Substitutions in an antibody Fv against TsaE

The target is the tRNA threonylcarbamoyladenosine biosynthesis protein TsaE from Suttonella: MIHEITTINQLKNTISQIFPSLTKGVIYLHGDLGSGKTTFVSLFLKQFGLQEQVSSPSYTLINEYTIDNIHILHADLYRLSSPDELIYLDVDEWEQRADTIFIEWPEKGLGYIPQPKFSITLTFNGKQRLLEWTNNVRL

The starting Fv, with its heavy chain (HC) and light chain (LC) each numbered sequentially, is: VH: EVQLVESGGGLVKPGGSLKLSCAASGFTFSNNIMSWVRQTPEKRLEWVATIKRRSGKTYYPDSVKGRFTISRDNAKNSLYLQMSSLRSEDTAMYYCARIDYSQEYRHIYSYWGQGTSVTVSS VL: EIVLTQSPALMAASPGEKVTITCSVSLSVSPTFLFWYQQKSETSPKPWIYGASNLASGVPVRFSGSGSGTSYSLTISSMEAEDAATYYCQQLKGFTRTFGGGTKLEIK

A model of the two together, with the target as the first chain:
């Protein structure tokens, strides 16, 4: 499924359409630098009641949030030197610790990160911003 | 200012026990993986124990496994090493060391204490 | 067990000389998990080089690190008196850490 999300309102509407509730599971975010991955997470979490600001975890690797007892883990793997580094971030415990897990740059962590329930691809073609999504239940 | 201060070393007979302590300050202790590392009289550095920040899972080399127990008290910013069945080869300076996973010091022992001396001798 | 062999065990250099210290690793390791420490007499080790080639904070730019697989090195482009120390390499695999035997570097 492909959606045009050039404006913030288009992105908000698309999120509401794909995610009618704050769902459990792992969400992969693909896209080049500046494609809007962190903005997607920010708008997603604000739509479901997050009060605090979402910042990029590209330097911290992981940021965590809580909405009404739902635990959220937001990882950005852009700066990983190798997937092996994930064992020191307790990657084997992420699904136990968090209800919703966003992973930016998931290709950097293949072999260690949990399998996705959803995969989101964000692209910018110079004029339009596009969102493509897939449901990966039981791969 | 980051500080790690070890204590509890001393002279002990073979087969004896000691408990080492490390008081941490100047950083968020609970966010850090911690280790004990020892330096023998021959100046060899040997990893002794590691404890994870969240799960508290522990790791040891075969040379001390079953004899040494690393533990932490995050409320007191303290790291511990319980040593038992001590042998002469355990004689060393014991360092408390912080493993940093931040961008600047990824995975290296970024800070070491001054050490506490353990001598195992009859 | 991964064994790190440092060479030489002891060396001396005059001010201005280029110094190279090697660390041979018995099994291939990722440079990400290869580290160097500097230790001066009667002090604890200090982080010196991480990820095989990145200088820790405060390390002079005359130091560099390189290598991959089973062969790593620490280089001082121009020896200074303050560089006299013992240098240790160290690897991390899983949660297991092993150190080289050290290289004692003296000033002539």
């Amino acid at each position: 499924m492909i959606h045009e999300i050039t404006t913030i309102n288009q992105l908000k509407n698309t999120i509401s359409q794909i995610f009618p509730s704050l769902t459990k599971g792992v969400i992969y975010l693909h896209g080049d630098l500046g494609s809007g991955k962190t903005t997607f997470v920010s708008l997603f979490l604000k739509q479901f009641g997050l009060q605090e600001q979402v910042s990029s975890p590209s330097y911290t690797l992981i940021n965590e949030y809580t909405i009404d007892n739902i635990h959220i883990l937001h990882a950005d793997l852009y700066r990983l030197s190798s997937p092996d580094e994930l064992i020191y971030l307790d990657v084997d415990e992420w699904e136990q610790r968090a209800d919703t897990i966003f992973i930016e740059w998931p290709e950097k962590g293949l072999g260690y990160i949990p399998q996705p329930k959803f995969s989101i691809t964000l692209t910018f073609n110079g004029k339009q911003r596009l969102l493509e999504w897939t449901n990966n239940v039981r791969l | 200012e980051v500080q790690l201060v070890e204590s509890g070393g001393g002279l002990v007979k073979p087969g004896g026990s000691l408990k080492l302590s490390c008081a941490a300050s100047g950083f968020t202790f609970s966010n850090n993986i911690m280790s004990w590392v020892r330096q023998t009289p021959e100046k060899r550095l040997e990893w002794v124990a590691t404890i994870k920040r969240r799960s508290g899972k522990t790791y040891y080399p075969d040379s001390v496994k079953g004899r040494f127990t690393i533990s932490r008290d995050n409320a007191k910013n303290s790291l511990y090493l319980q040593m038992s069945s001590l042998r002469s080869e355990d004689t060393a300076m014991y360092y408390c060391a912080r493993i940093d996973y931040s961008q600047e010091y990824r995975h290296i022992y970024s800070y070491w204490g001054q050490g506490t001396s353990v001598t195992v001798s009859s | 067990e991964i064994v790190l062999t440092q060479s030489p065990a002891l060396m001396a250099a005059s001010p201005g000389e280029k110094v190279t210290i090697t660390c041979s690793v018995s099994l291939s390791v990722s440079p990400t998990f290869l580290f160097w420490y500097q230790q001066k007499s009667e002090t604890s080790p200090k982080p010196w080089i991480y990820g095989a080639s990145n200088l820790a904070s405060g390390v002079p730019v005359r130091f560099s690190g390189s290598g991959s697989g089973t062969s790593y090195s620490l280089t001082i482009s121009s020896m200074e008196a303050e560089d006299a120390a013992t240098y240790y390499c160290q690897q991390l695999k899983g949660f297991t850490r092993t150190f080289g035997g050290g290289t004692k570097l003296e000033i002539k």

All structures and binding effects described here come from computation, not measurement.

True or false: would changing HC Arg106 to Leu, LC Phe33 to Ala and LC Phe95 to Val cost the antibody some binding? True, predicted binding falls, and the starting design remains the running best. HC Arg106 ordinarily forms a salt bridge with target Glu85, both phenylalanines rest against target Tyr88, and LC Phe33 also meets target Asp84 and Glu85. The variant cannot be placed reliably on the target, so blaming the lost charge and rings is only an inference.

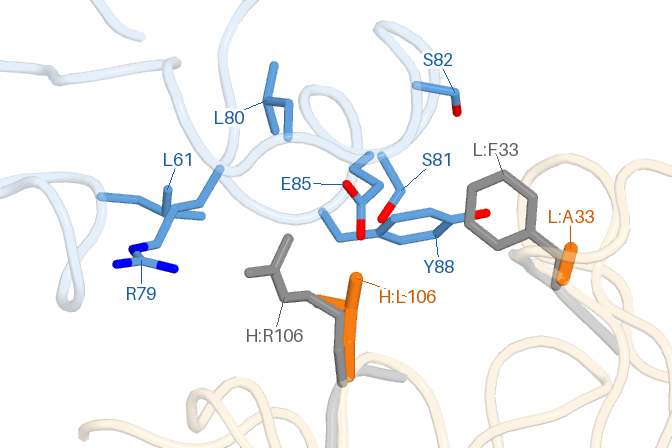
HC Arg106 to Leu and LC Phe33 to Ala are overlaid on the earlier pose near target Glu85 and Tyr88, with old side chains gray, new ones orange and target residues blue. The close-ups each come from a single predicted structure, whose polar contacts are dashed; the description keeps to bonds found in a majority of the models.

Do HC Lys52 to Thr, HC Arg54 to Asn and HC His107 to Arg add up to a gain in affinity? No, they reduce predicted affinity and are dropped. In the running best, HC Lys52 pairs with target Asp90 and Glu93, HC Arg54 pairs with target Glu64, and HC His107 hydrogen-bonds to target Glu85. Removing positive charges that face these acids plausibly hurts, though the variant's placement is too uncertain to show its contacts.

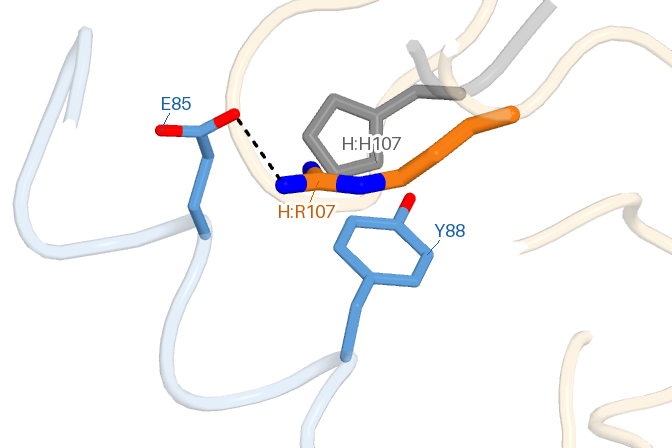
HC His107 to Arg is shown with target Glu85 and Tyr88.

Do HC Lys52 to Arg, HC Tyr105 to Arg and LC Arg97 to Met affect how the antibody binds? They seem to: predicted binding improves greatly, and all three enter the running best. HC Arg52 keeps the salt bridges to target Asp90 and Glu93 and adds Asp92, as its broad guanidinium group suits a cluster of carboxylates. The other two positions have no stable target contact before or after, but may still contribute. Elsewhere, HC Tyr101 takes over at target Glu85 from HC Arg106 and His107, and HC Gln103 settles against target Leu89.

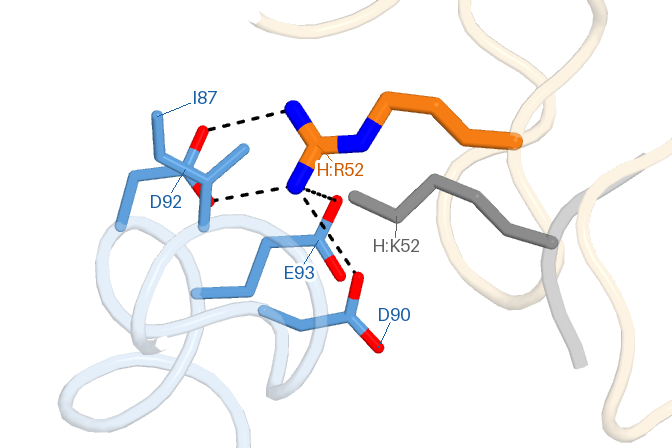
HC Lys52 to Arg is shown with target Ile87, Asp90, Asp92 and Glu93.

True or false: would HC Ile99 to Leu, LC Phe33 to Leu and LC Leu92 to Phe boost affinity? False; computed affinity drops sharply, and the running best stands. LC Leu33 keeps the ring's contacts with target Asp84 and Tyr88 but loses Glu85. LC position 92 still lies against target Tyr88, and HC position 99 has no lasting contact either way. These small differences do not readily explain so large a loss.

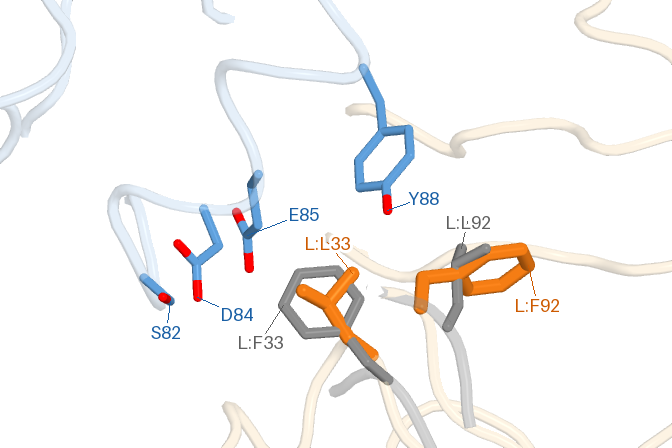
LC Phe33 to Leu and LC Leu92 to Phe are shown with target Asp84, Glu85 and Tyr88.

Is LC Leu92 to Phe alone likely to hurt the interaction? No, predicted binding stays about the same, and leucine is kept. In CDR-L3, leucine sits against target Tyr88, whereas the larger ring only grazes it. This substitution is therefore insufficient by itself to explain the previous round.

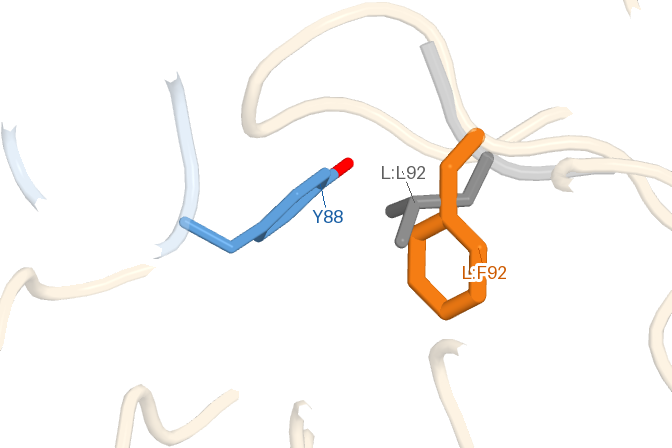
LC Leu92 to Phe is shown beside target Tyr88.

True or false: would HC Arg53 to Ser cost some binding? True, modelled binding weakens, so arginine stays. This CDR-H2 residue lies against target Asp90 and forms a salt bridge with it, while serine offers only a hydrogen bond. A short, neutral donor appears to be a poor replacement for a long, charged partner here.

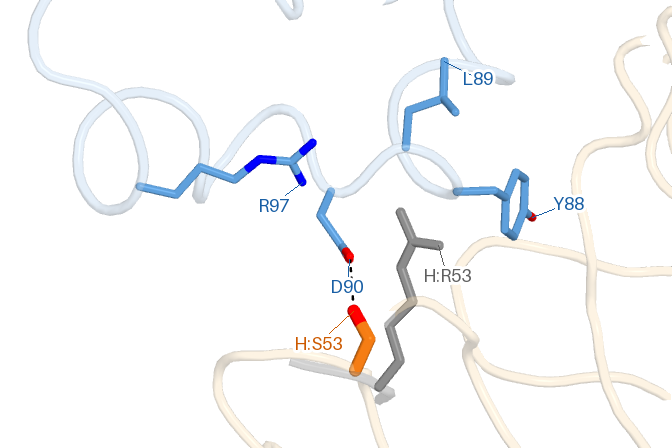
HC Arg53 to Ser is shown with target Tyr88, Leu89, Asp90 and Arg97.

Are HC Arg54 to Asp, HC Gln103 to Ser and LC Phe95 to Trp a gain-of-affinity combination? No, predicted affinity declines, and none is kept. HC Asp54 ends the close approach of like charges at target Arg97 but finds no stable contact of its own. HC Ser103 trades target Leu89 for Thr60 and Leu61, hydrogen-bonding to the Thr60 backbone. LC Trp95 keeps target Ile87 and adds Tyr88, while LC Leu92 loses its packing there. The new contacts may not repay the lost ones, though no single substitution can be blamed.

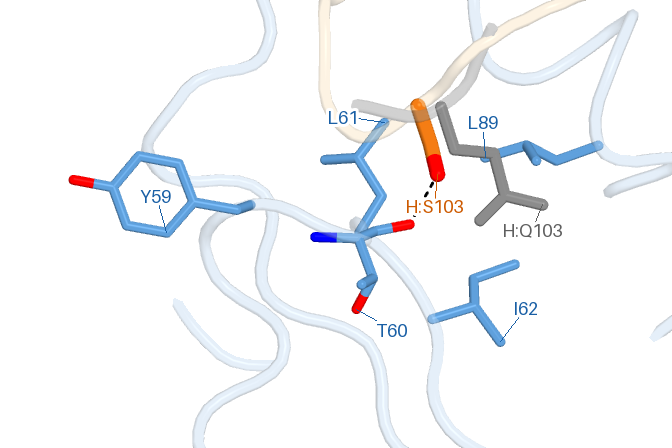
HC Gln103 to Ser is shown with target Thr60, Leu61 and Leu89.

Does LC Thr32 to Ile affect binding? It doesn't appear to in the prediction, and threonine stays. Threonine in this CDR-L1 position only brushes target Glu85, whereas isoleucine packs against it. A hydrocarbon side chain cannot pair with the acid's charge, which may be why the closer fit earns little.

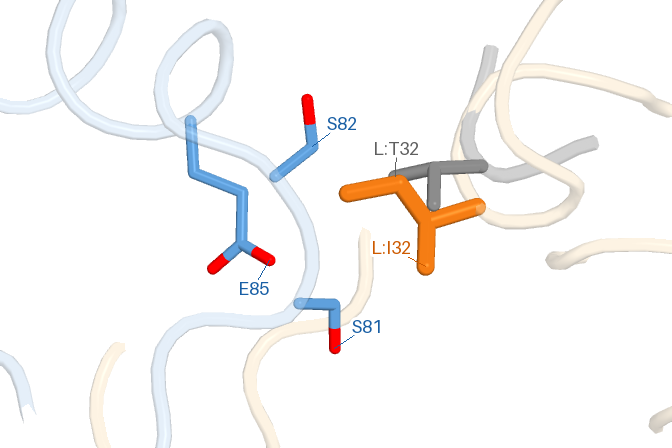
LC Thr32 to Ile is shown with target Ser81, Ser82 and Glu85.

True or false: would HC Arg53 to Ser, HC Ile99 to Leu and HC Tyr109 to Pro raise affinity? False; predicted affinity goes down, and the set is discarded. HC Ser53 again reduces the salt bridge with target Asp90 to a hydrogen bond, and this substitution is already unfavorable alone. Neither CDR-H3 position holds the target before or after, but HC Gln103 loses target Leu89, perhaps because the loop shifts.

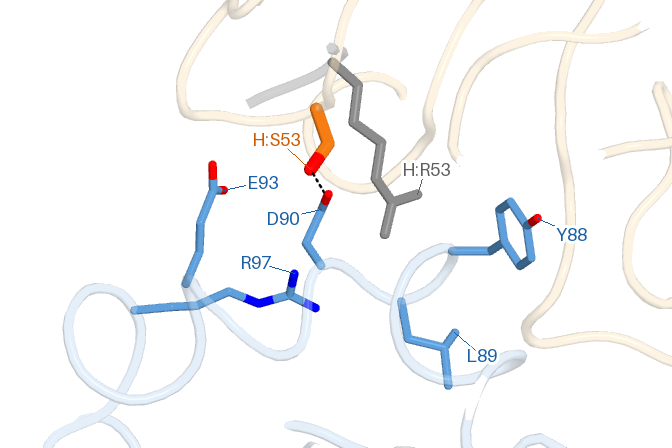
HC Arg53 to Ser is shown with target Leu89, Asp90 and Glu93.

Is HC Tyr109 to Lys likely to hurt the interaction? No, it is predicted to help, and it joins the running best. Neither residue makes steady contact with the target, so the benefit looks indirect. HC Gln103 gains a hydrogen bond to the backbone of target Ile62, and HC Arg106 meets target Tyr59 and regains its salt bridge with Glu85, although LC Leu92 loosens from target Tyr88. Lysine may favor a better CDR-H3 shape, or its charge may suit the acidic site from a distance.

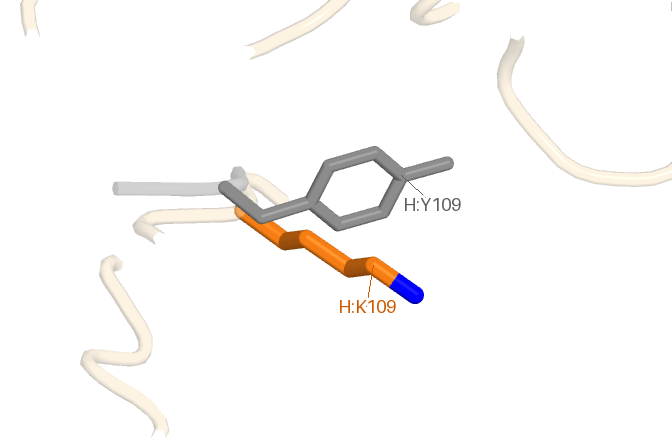
HC Tyr109 to Lys is shown with no target residue near enough to draw.

True or false: would HC Arg54 to Lys, LC Ser30 to Tyr and LC Leu92 to Phe cost some binding? True, the predicted loss is large, and the running best is unchanged. HC Arg54 by now forms a salt bridge with target Asp90, which lysine loses while staying near the like charge of target Arg97. LC Tyr30 packs against target Ser82 and Pro83, where serine only skims Ser82, and LC position 92 remains marginal at target Tyr88. HC Arg106 also loses target Tyr59, and LC Phe33 loses target Glu85, so the cost may be spread across several loops.

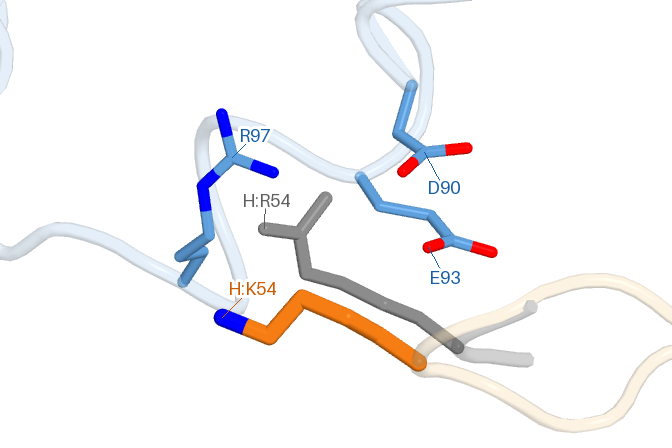
HC Arg54 to Lys is shown with target Asp90, Glu93 and Arg97.

Is LC Thr32 to Leu a gain-of-affinity substitution? No, computed affinity is essentially unchanged, and the running best keeps threonine. A glancing contact with target Ser81 gives way to packing against Glu85. As with isoleucine, that alone brings no clear benefit.

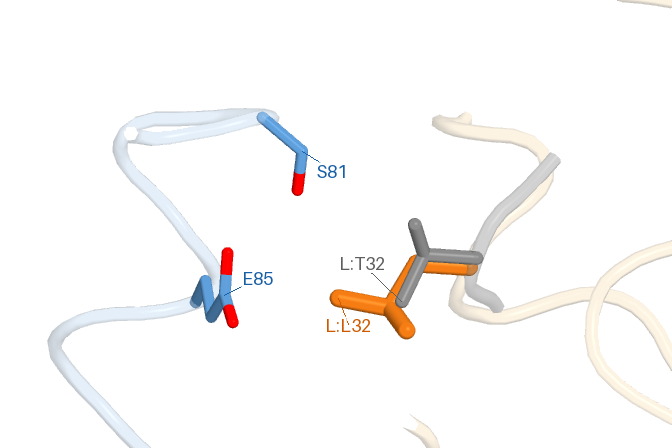
LC Thr32 to Leu is shown with target Ser81 and Glu85.

Do HC Arg52 to Gln, HC Arg106 to His and LC Ser30 to Pro affect binding? They seem to: predicted binding weakens greatly, and all are dropped. HC Gln52 exchanges the salt bridges to target Asp90, Asp92 and Glu93 for a hydrogen bond to the Ile87 backbone. HC His106 hydrogen-bonds to target Glu85 in place of a salt bridge and loses the bond to the Arg79 backbone. LC position 30 hardly reaches the target either way. Lost charge pairing is the likeliest cause, though the two arginines' shares cannot be separated.

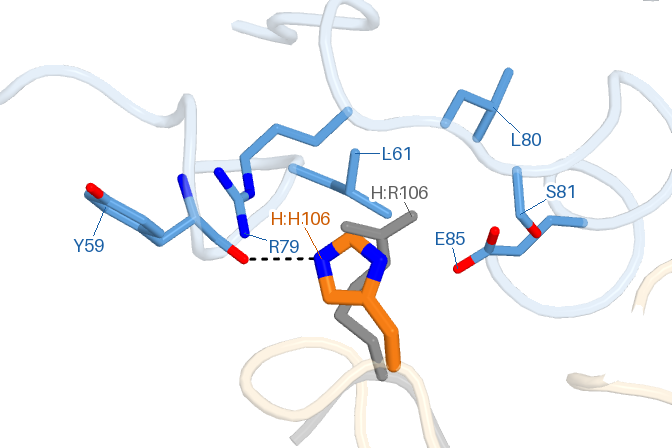
HC Arg106 to His is shown with target Tyr59, Leu61, Arg79 and Glu85.

True or false: would HC Asn31 to Asp, LC Thr32 to Leu and LC Phe33 to Leu boost affinity? True, predicted affinity rises, and all three are carried forward. HC position 31 has no stable contact in either form. LC Leu32 moves from the edge of target Ser81 onto Glu85, which LC Leu33 gives up while keeping target Asp84 and Tyr88. The leucines may thus complement each other, although the aspartate could also matter. At target Tyr88, HC Arg53 and LC Leu92 gain hydrogen bonds while LC Gly94 loses its own.

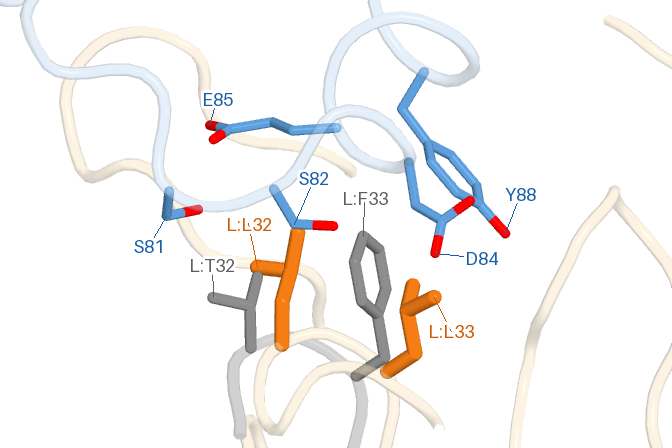
LC Phe33 to Leu and LC Thr32 to Leu are shown with target Asp84, Glu85 and Tyr88.

The overall best design carries HC Asp31, Arg52, Arg105 and Lys109 with LC Leu32, Leu33 and Met97, and is predicted to bind far better than the start.

Its sequence is: VH: EVQLVESGGGLVKPGGSLKLSCAASGFTFSDNIMSWVRQTPEKRLEWVATIRRRSGKTYYPDSVKGRFTISRDNAKNSLYLQMSSLRSEDTAMYYCARIDYSQERRHIKSYWGQGTSVTVSS VL: EIVLTQSPALMAASPGEKVTITCSVSLSVSPLLLFWYQQKSETSPKPWIYGASNLASGVPVRFSGSGSGTSYSLTISSMEAEDAATYYCQQLKGFTMTFGGGTKLEIK

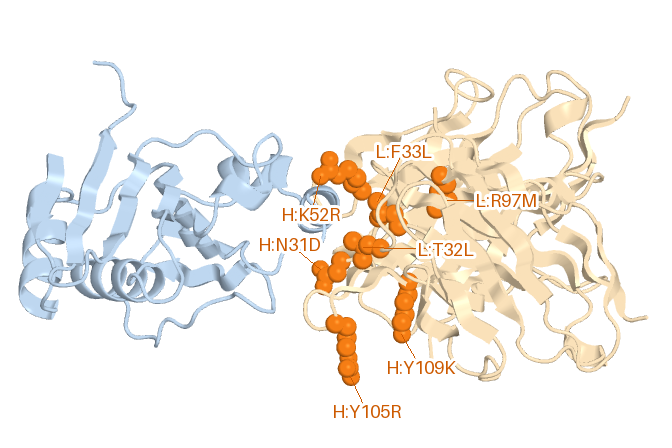
The whole final complex shows the target in pale blue and the binder in pale orange, with side chains that differ from the start as orange spheres.

Against this target, the predictions favor positive charge facing the acidic patch: arginines at HC 52, 53 and 54 around target Asp90, Asp92 and Glu93, and at HC 106 for target Glu85. The favored design also surrounds target Tyr88 with hydrophobic side chains at HC 33, 101 and 108 and LC 33, 92 and 95, while HC Gln103 hydrogen-bonds to the target backbone at Thr60 and Ile62. Lysine is favored at HC 109 without direct contact, and leucine at LC 33 fares well alongside LC Leu32 and HC Asp31. The predictions argue against replacing the interface arginines with shorter, neutral residues, and against expecting extra bulk alone at LC 32 or 92 to help.